Variants of a minibinder against a bacterial GIY-YIG domain-containing protein

The binder covers a strand edge on this GIY-YIG domain-containing protein, the face of a neighbouring helix and the start of the chain. The surface mixes exposed backbone and aliphatic side chains with several charged groups.

Target sequence: MRLTDTQTATVYQLDILLTAEARITVGRLGEFLFPAGRYVYTGSARRKLDARIRRHLSRNKKLRWHIDYLLMVGAAEVVGVRLFEDGECAVNQATEGIVVAPGFGASDCRRGCGSHLKFSGHWHQF

Starting binder, 70 residues: QQLTFSFGGPGFDKSLRLFEREIEKFERKTKSKKAKRELRRYFKRVKRERTLKAFKDAFMLFLSYVLAMQ

Backbone model:
């Protein structure tokens, strides 16, 4: 996929580094323990994909989605973005990792993904 | 297919080189002198400051221009 040729990407992933363990109440979903480490969040926006991603990168926002509760934690930082033309559930299902918060980001999921947030590895200082 | 942007970490210089290649592709396609000038200004700031914030700002400007061109 090439952003500057022709592209219709509506699906994105956020690469998130959490540098300290956090216990987070995720809206009405529940309270979960998030180990320090790397996370991948899969989301989509049919329109204004740039505005959606800009919102994720900002700490000046109202808490609305499950992902907002994670990204507002001081130890959390978005460290990368990936863009896809494939469907959100297909991209999420192809993403390896452990589910630490069942139902996270999956309110509209009709493919049984369980979670659109995957824990992909512990963070290690050298 | 995916397009990946890493804003920092051990691969910062590699990410800068990859981002510059994407900027160059955009520059060959756009007719906007303003977009070219602004992207290079933001990219120069990333190289100078080497911060996640500067990189994110340049990436968001780039994404906005690419999507507007479509």
């Amino acid at each position: 996929m090439r952003l500057t040729d022709t592209q219709t990407a509506t699906v994105y992933q956020l690469d998130i580094l959490l540098t300290a363990e956090a216990r987070i109440t995720v809206g009405r979903l529940g309270e979960f323990l998030f180990p320090a480490g790397r996370y991948v969040y899969t989301g989509s926006a049919r329109r204004k994909l740039d505005a959606r991603i800009r919102r994720h990168l900002s700490r000046n926002k109202k808490l609305r989605w499950h992902i907002d509760y994670l990204l507002m934690v001081g130890a959390a930082e978005v460290v990368g973005v990936r863009l896809f033309e494939d469907g959100e559930c297909a991209v999420n299902q192809a993403t390896e990792g452990i589910v630490v918060a069942p139902g996270f980001g999956a309110s509209d999921c009709r493919r049984g993904c369980g979670s659109h947030l995957k824990f992909s590895g512990h963070w290690h200082q050298f | 297919q995916q397009l990946t942007f890493s804003f920092g970490g051990p691969g910062f210089d590699k990410s800068l080189r990859l981002f510059e290649r994407e900027i160059e592709k955009f520059e060959r396609k756009t007719k906007s002198k303003k977009a070219k000038r602004e992207l290079r200004r933001y990219f120069k700031r990333v190289k100078r400051e080497r911060t996640l914030k500067a990189f994110k700002d340049a990436f968001m400007l780039f994404l906005s221009y690419v999507l507007a061109m479509q």

Binder L3, F5 and F7 form backbone hydrogen bonds with target L83, V81 and V79, respectively. The binder's third helix lies across target D50, I53, R54 and L57, while its first helix meets the target's N-terminal segment. Every structure and binding outcome here comes from computation, and none from experiment.

1. K29A is predicted to boost binding over the start and becomes the current lead. In the binder's first helix, lysine contacts target T4 and forms a salt bridge with D5, whereas alanine only grazes target L3. Binder V66 and L67 gain contact with target Q7, so the smaller residue may let this segment settle against the third helix.

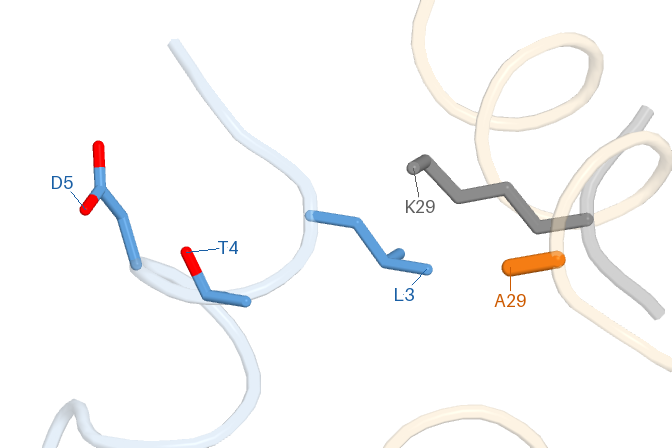
K29A beside target L3, T4 and D5, with the old side chain gray, the new one orange and target residues blue. Each close-up shows one of several predicted models, with close polar atoms joined by dashes; the description keeps to bonds found in a majority of the models.

2. K56M+S64Y, both in the third helix, scores below the current lead. Methionine keeps contact with target L57 but loses lysine's salt bridge to E77 and hydrogen bond to the V78 backbone. Tyrosine gives up serine's hydrogen bonds to target D50 and R54. Either loss of polar pairing could be responsible.

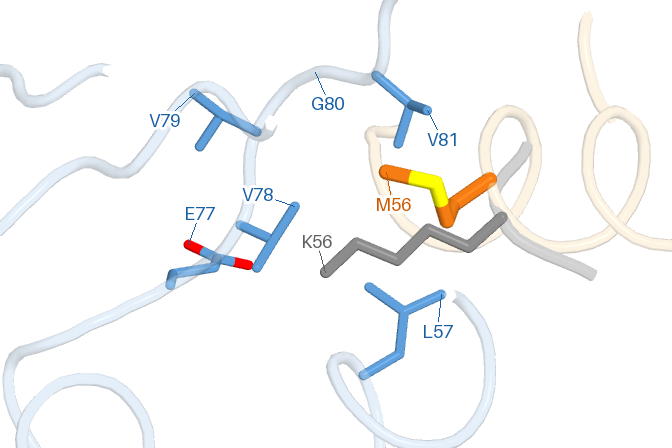
K56M with target L57 and the stretch from E77 to V81.

3. F7L is predicted to diminish binding. This loop residue just past the binder's strand keeps its backbone hydrogen bond to target V79 and still rests against V79 and G80, but no longer reaches V81. The aromatic ring probably covers this nonpolar patch more fully.

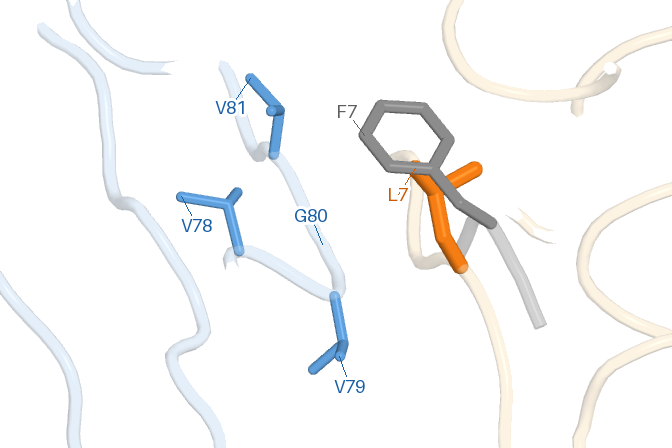
F7L against target V78, V79, G80 and V81.

4. M69N is predicted to be harmful. Near the end of the third helix, methionine lies against target L3, while asparagine only brushes target Q7. A short polar amide seems a poor substitute for a flexible hydrophobic chain here.

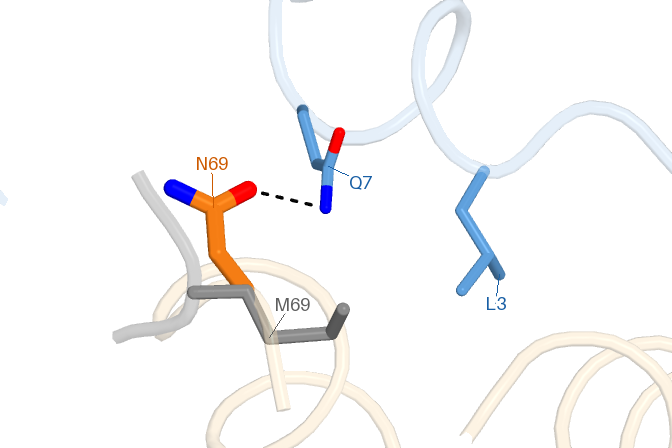
M69N near target L3 and Q7.

5. K56N+F59I scores far below the current lead. The mutant cannot be placed reliably on the target, so its contacts are unknown. The edits remove both the lysine that engages target L57, E77 and V78 and the third-helix ring that meets target V81, and their effects cannot be separated.

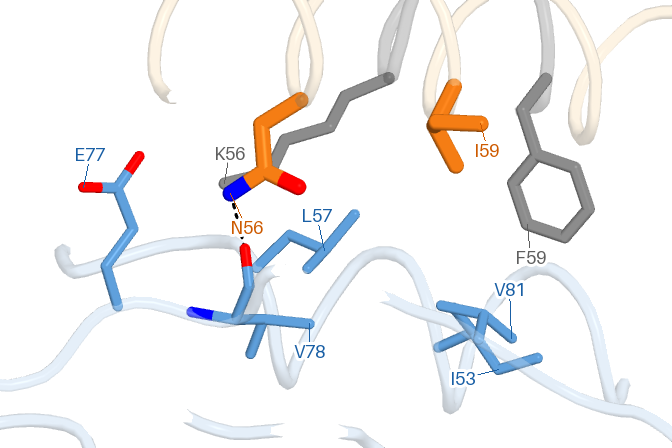
K56N+F59I with target I53, L57, E77, V78 and V81.

6. With L3V+F5M, predicted binding diminishes. Both strand positions keep their backbone hydrogen bonds to target L83 and V81, and valine adds target T6 to an existing contact with M1. Elsewhere, binder V66 loses target Q7. Removal of the aromatic ring may matter, but the contacts offer no clear explanation.

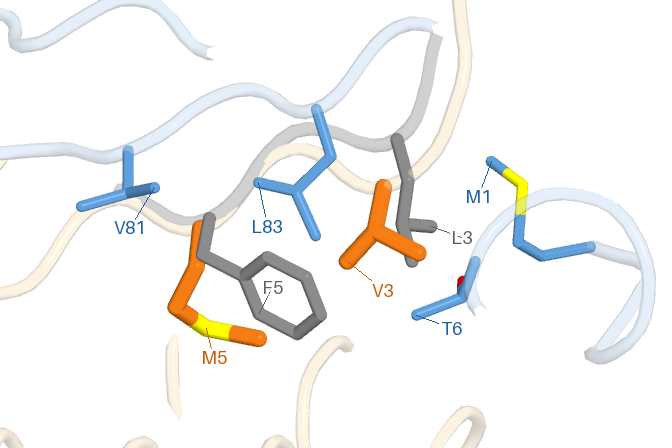
L3V+F5M alongside target M1, T6, V81 and L83.

7. Q2A is predicted to be helpful and joins K29A in the current lead. Just ahead of the binder's strand, glutamine and alanine both lie against target F84. A methyl group may suit that aromatic surface better than a flexible amide, although the unchanged contacts do not account for the gain.

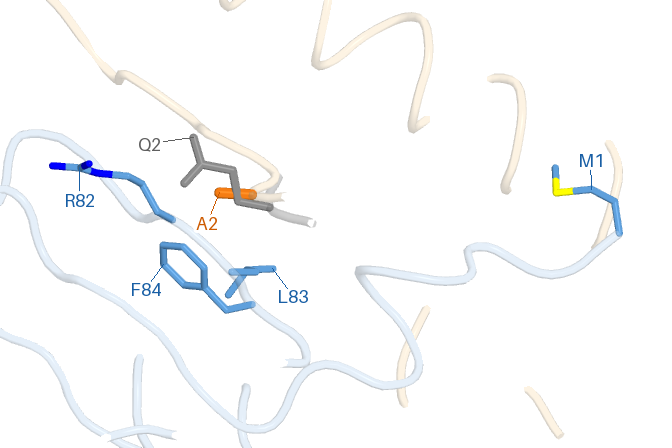
Q2A with target M1, R82, L83 and F84.

8. E22Q scores about level with the current lead and is set aside. This first-helix glutamate only skims target L3 and T6, and glutamine is similarly marginal beside target M1. With so little contact in this pose, removing the charge appears to matter little.

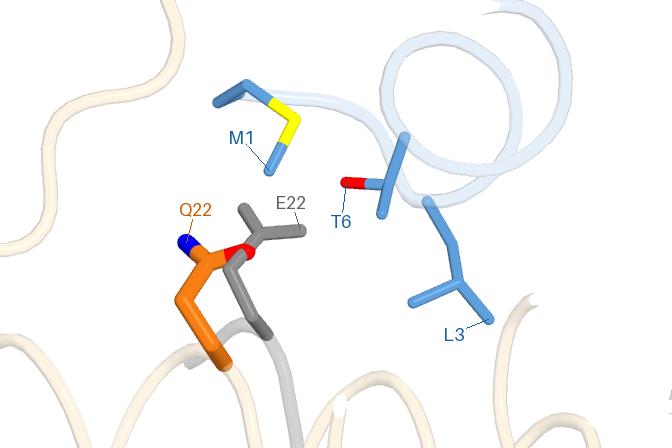
E22Q near target M1, L3 and T6.

9. L52V is predicted to be harmful. Leucine in the third helix leans against target E77, which valine scarcely reaches, and binder L3 loses target T6. Valine's branching close to the backbone also suits helices less well, so the cost may reflect local shape more than a need for the E77 contact.

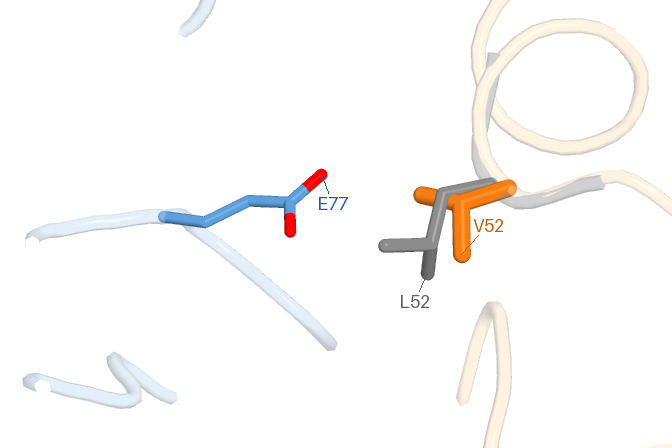
L52V next to target E77.

10. F7S is predicted to diminish binding sharply. Serine holds no consistent contact, losing both the backbone hydrogen bond to target V79 and the ring's cover of V79 through V81. At the strand's other end, binder L3 loses its hydrogen bond to target L83, and binder A2 leaves target F84. A large hydrophobic residue here seems to anchor the whole strand pairing.

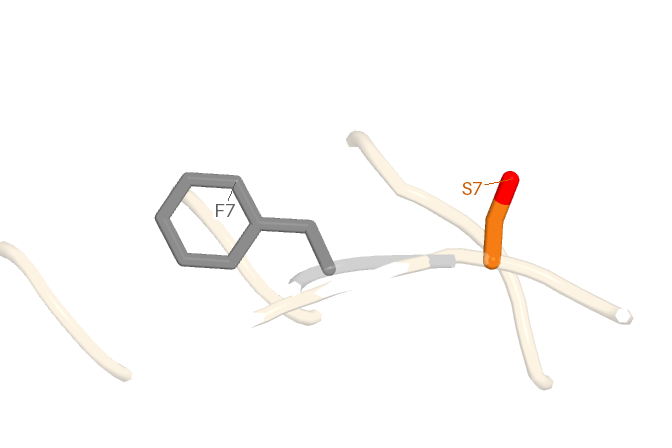
F7S, with the old binder laid onto the new pose and no target residue close enough to be drawn.

11. E22D+K56E scores far below the current lead. Aspartate picks up target M1. Glutamate at binder position 56 still touches target L57 but loses the E77 salt bridge and V78 backbone hydrogen bond. Reversing the charge beside an acidic partner is the likelier cause, though the mutant does not isolate it.

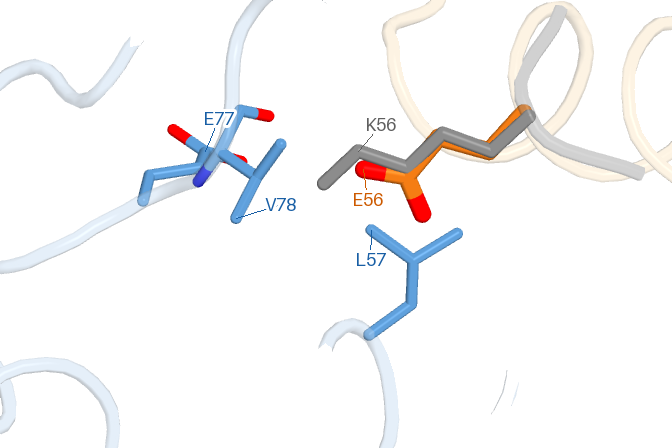
K56E with target L57, E77 and V78.

12. L3Q+S6I is predicted to be harmless but no improvement, so the current lead stands. On the binder's strand, glutamine retains the backbone pairing with target L83 and adds hydrogen bonding to target T6. Isoleucine, like serine, stays at the fringe of target V79 and G80. The new polar bonds may only repay the cost of displacing water.

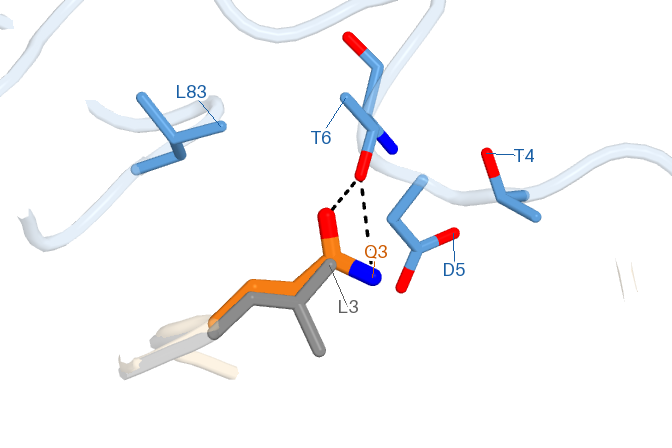
L3Q among target T4, D5, T6 and L83.

13. E22Q+L67E scores above the current lead, and both edits are carried forward. Binder Q22 now hydrogen-bonds to the side chain and backbone of target D5. In the third helix, position 67 leaves target Q7, L49 and D50 for contact with A51 and a salt bridge to R54. Since E22Q alone is neutral, the gain plausibly comes from L67E or from the pair settling into a shifted pose.

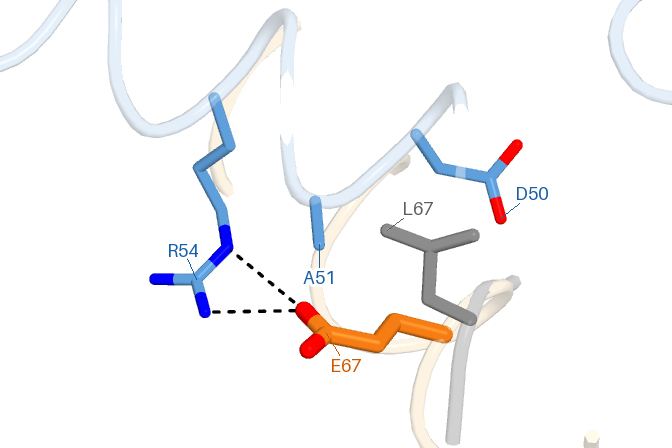
L67E with target D50, A51 and R54, the old binder laid onto the new pose.

14. F5V is predicted to diminish binding. The strand's backbone hydrogen bond to target V81 survives, but valine lacks phenylalanine's contact with target T6. Binder Q22, K25 and M69 also lose contacts along the target's N-terminal segment, suggesting that the ring helps seat that segment.

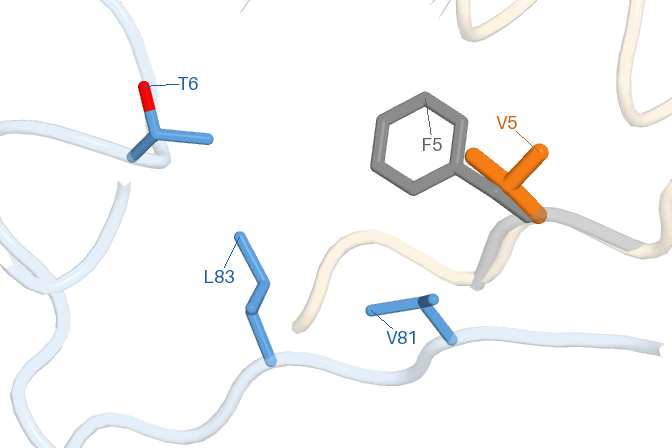
F5V beside target T6, V81 and L83.

15. L63H+E67H leaves predicted binding about unchanged and is not kept. In the third helix, H63 retains target D50 and I53, loses R54 and adds a hydrogen bond to D50. Binder H67 gives up the R54 salt bridge and sits against target K48 and A51. The gains and losses may offset each other.

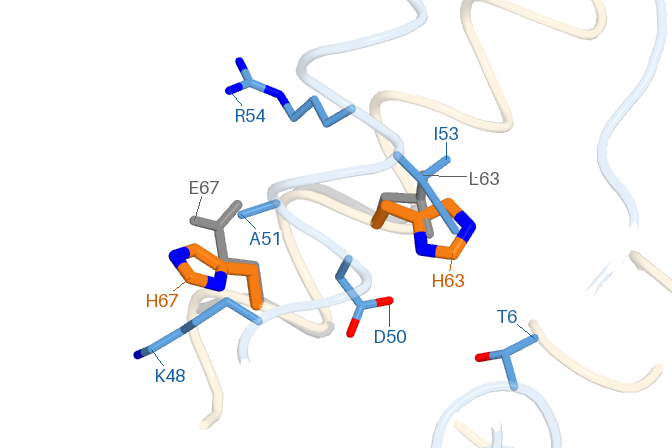
L63H+E67H with target T6, K48, D50, A51, I53 and R54.

16. M60E is predicted to be harmless, with no gain to carry forward. Methionine in the third helix spans target R54, L57 and S58, and glutamate keeps R54 and L57 without forming a salt bridge. Its methylene groups may supply enough of the same contact.

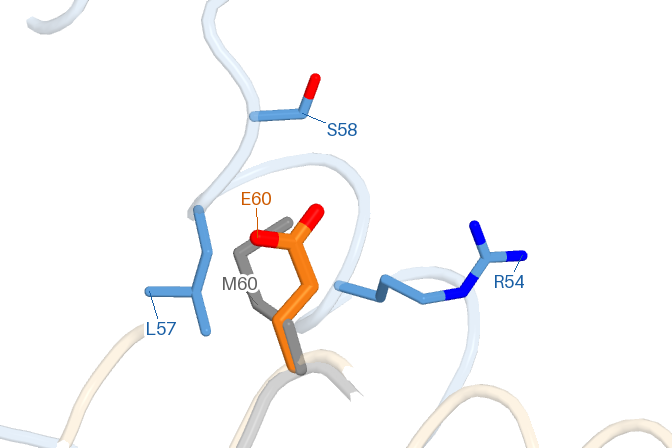
M60E against target R54, L57 and S58.

17. A2R+L52F scores below the current lead. Arginine meets target F84 as alanine does, while phenylalanine keeps target V79 but loses E77. Extra bulk could be unwelcome at either site, and the contacts do not settle which.

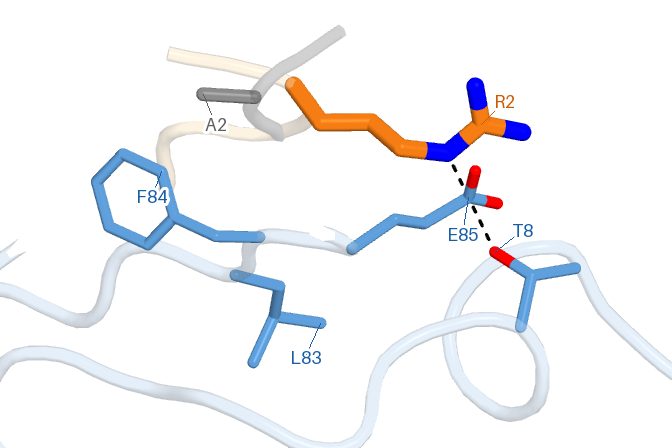
A2R near target T8, L83, F84 and E85.

18. For E67G, the prediction is essentially no change, and the current lead keeps glutamate. Glycine loses target A51 and the R54 salt bridge, leaving only a faint touch on D50, while binder F59 shifts from target L57 to V81. The salt bridge therefore looks dispensable in this setting.

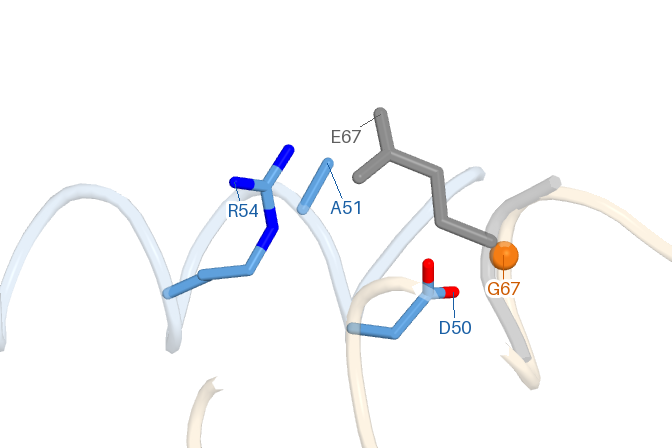
E67G with target D50, A51 and R54.

19. L3K+L52D scores about the same as the current lead and is not adopted. Lysine preserves the backbone hydrogen bond to target L83 while shedding leucine's other contacts. Aspartate no longer rests on target E77 and V79, and brings a like charge near E77. Binder F5, F59 and L63 gain contacts that may compensate, but the tolerance is not clearly explained.

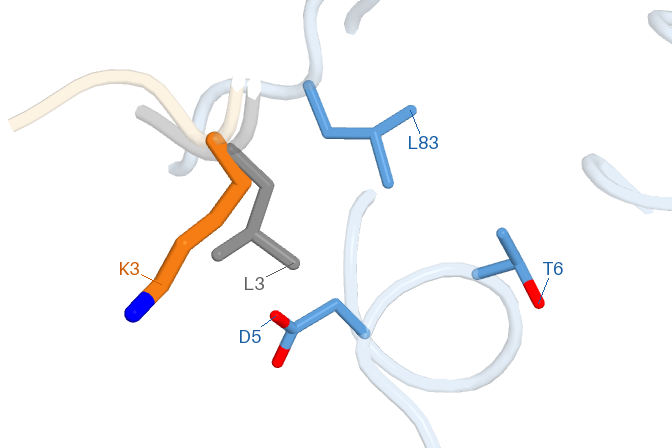
L3K beside target D5, T6 and L83.

The best design overall is mutant 13, which carries Q2A+E22Q+K29A+L67E. It scores far above the start, and its interface is predicted with confidence.

Final binder: QALTFSFGGPGFDKSLRLFERQIEKFERATKSKKAKRELRRYFKRVKRERTLKAFKDAFMLFLSYVEAMQ

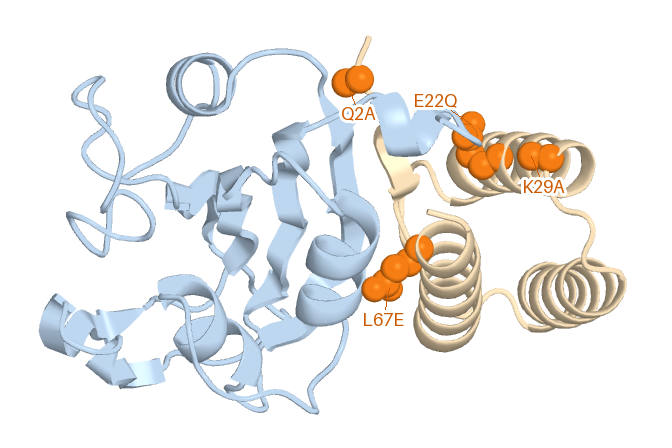
The whole final complex, with the target pale blue, the binder pale orange and side chains that differ from the start as orange spheres.

Against this target, the predictions favor a binder strand that pairs by its backbone with target V79, V81 and L83, supported by phenylalanines at binder positions 5 and 7. They also favor lysine at binder position 56, facing target E77 and the V78 backbone. Every mutant replacing it scores lower, although each carries a second edit. Methionine at binder position 69 is preferred over asparagine for covering target L3.

Around that core, the predictions favor alanine at binder positions 2 and 29, and Q22 together with E67, though the latter's salt bridge appears optional. Binder positions 3, 60, 63 and 67 accept polar residues in the combinations tried. Leucine is a reasonable choice at binder position 52, where the evidence is mixed. The changes to avoid are shrinking either phenylalanine at positions 5 and 7, especially to serine at 7, placing valine at 52, and removing or reversing the positive charge that faces target E77.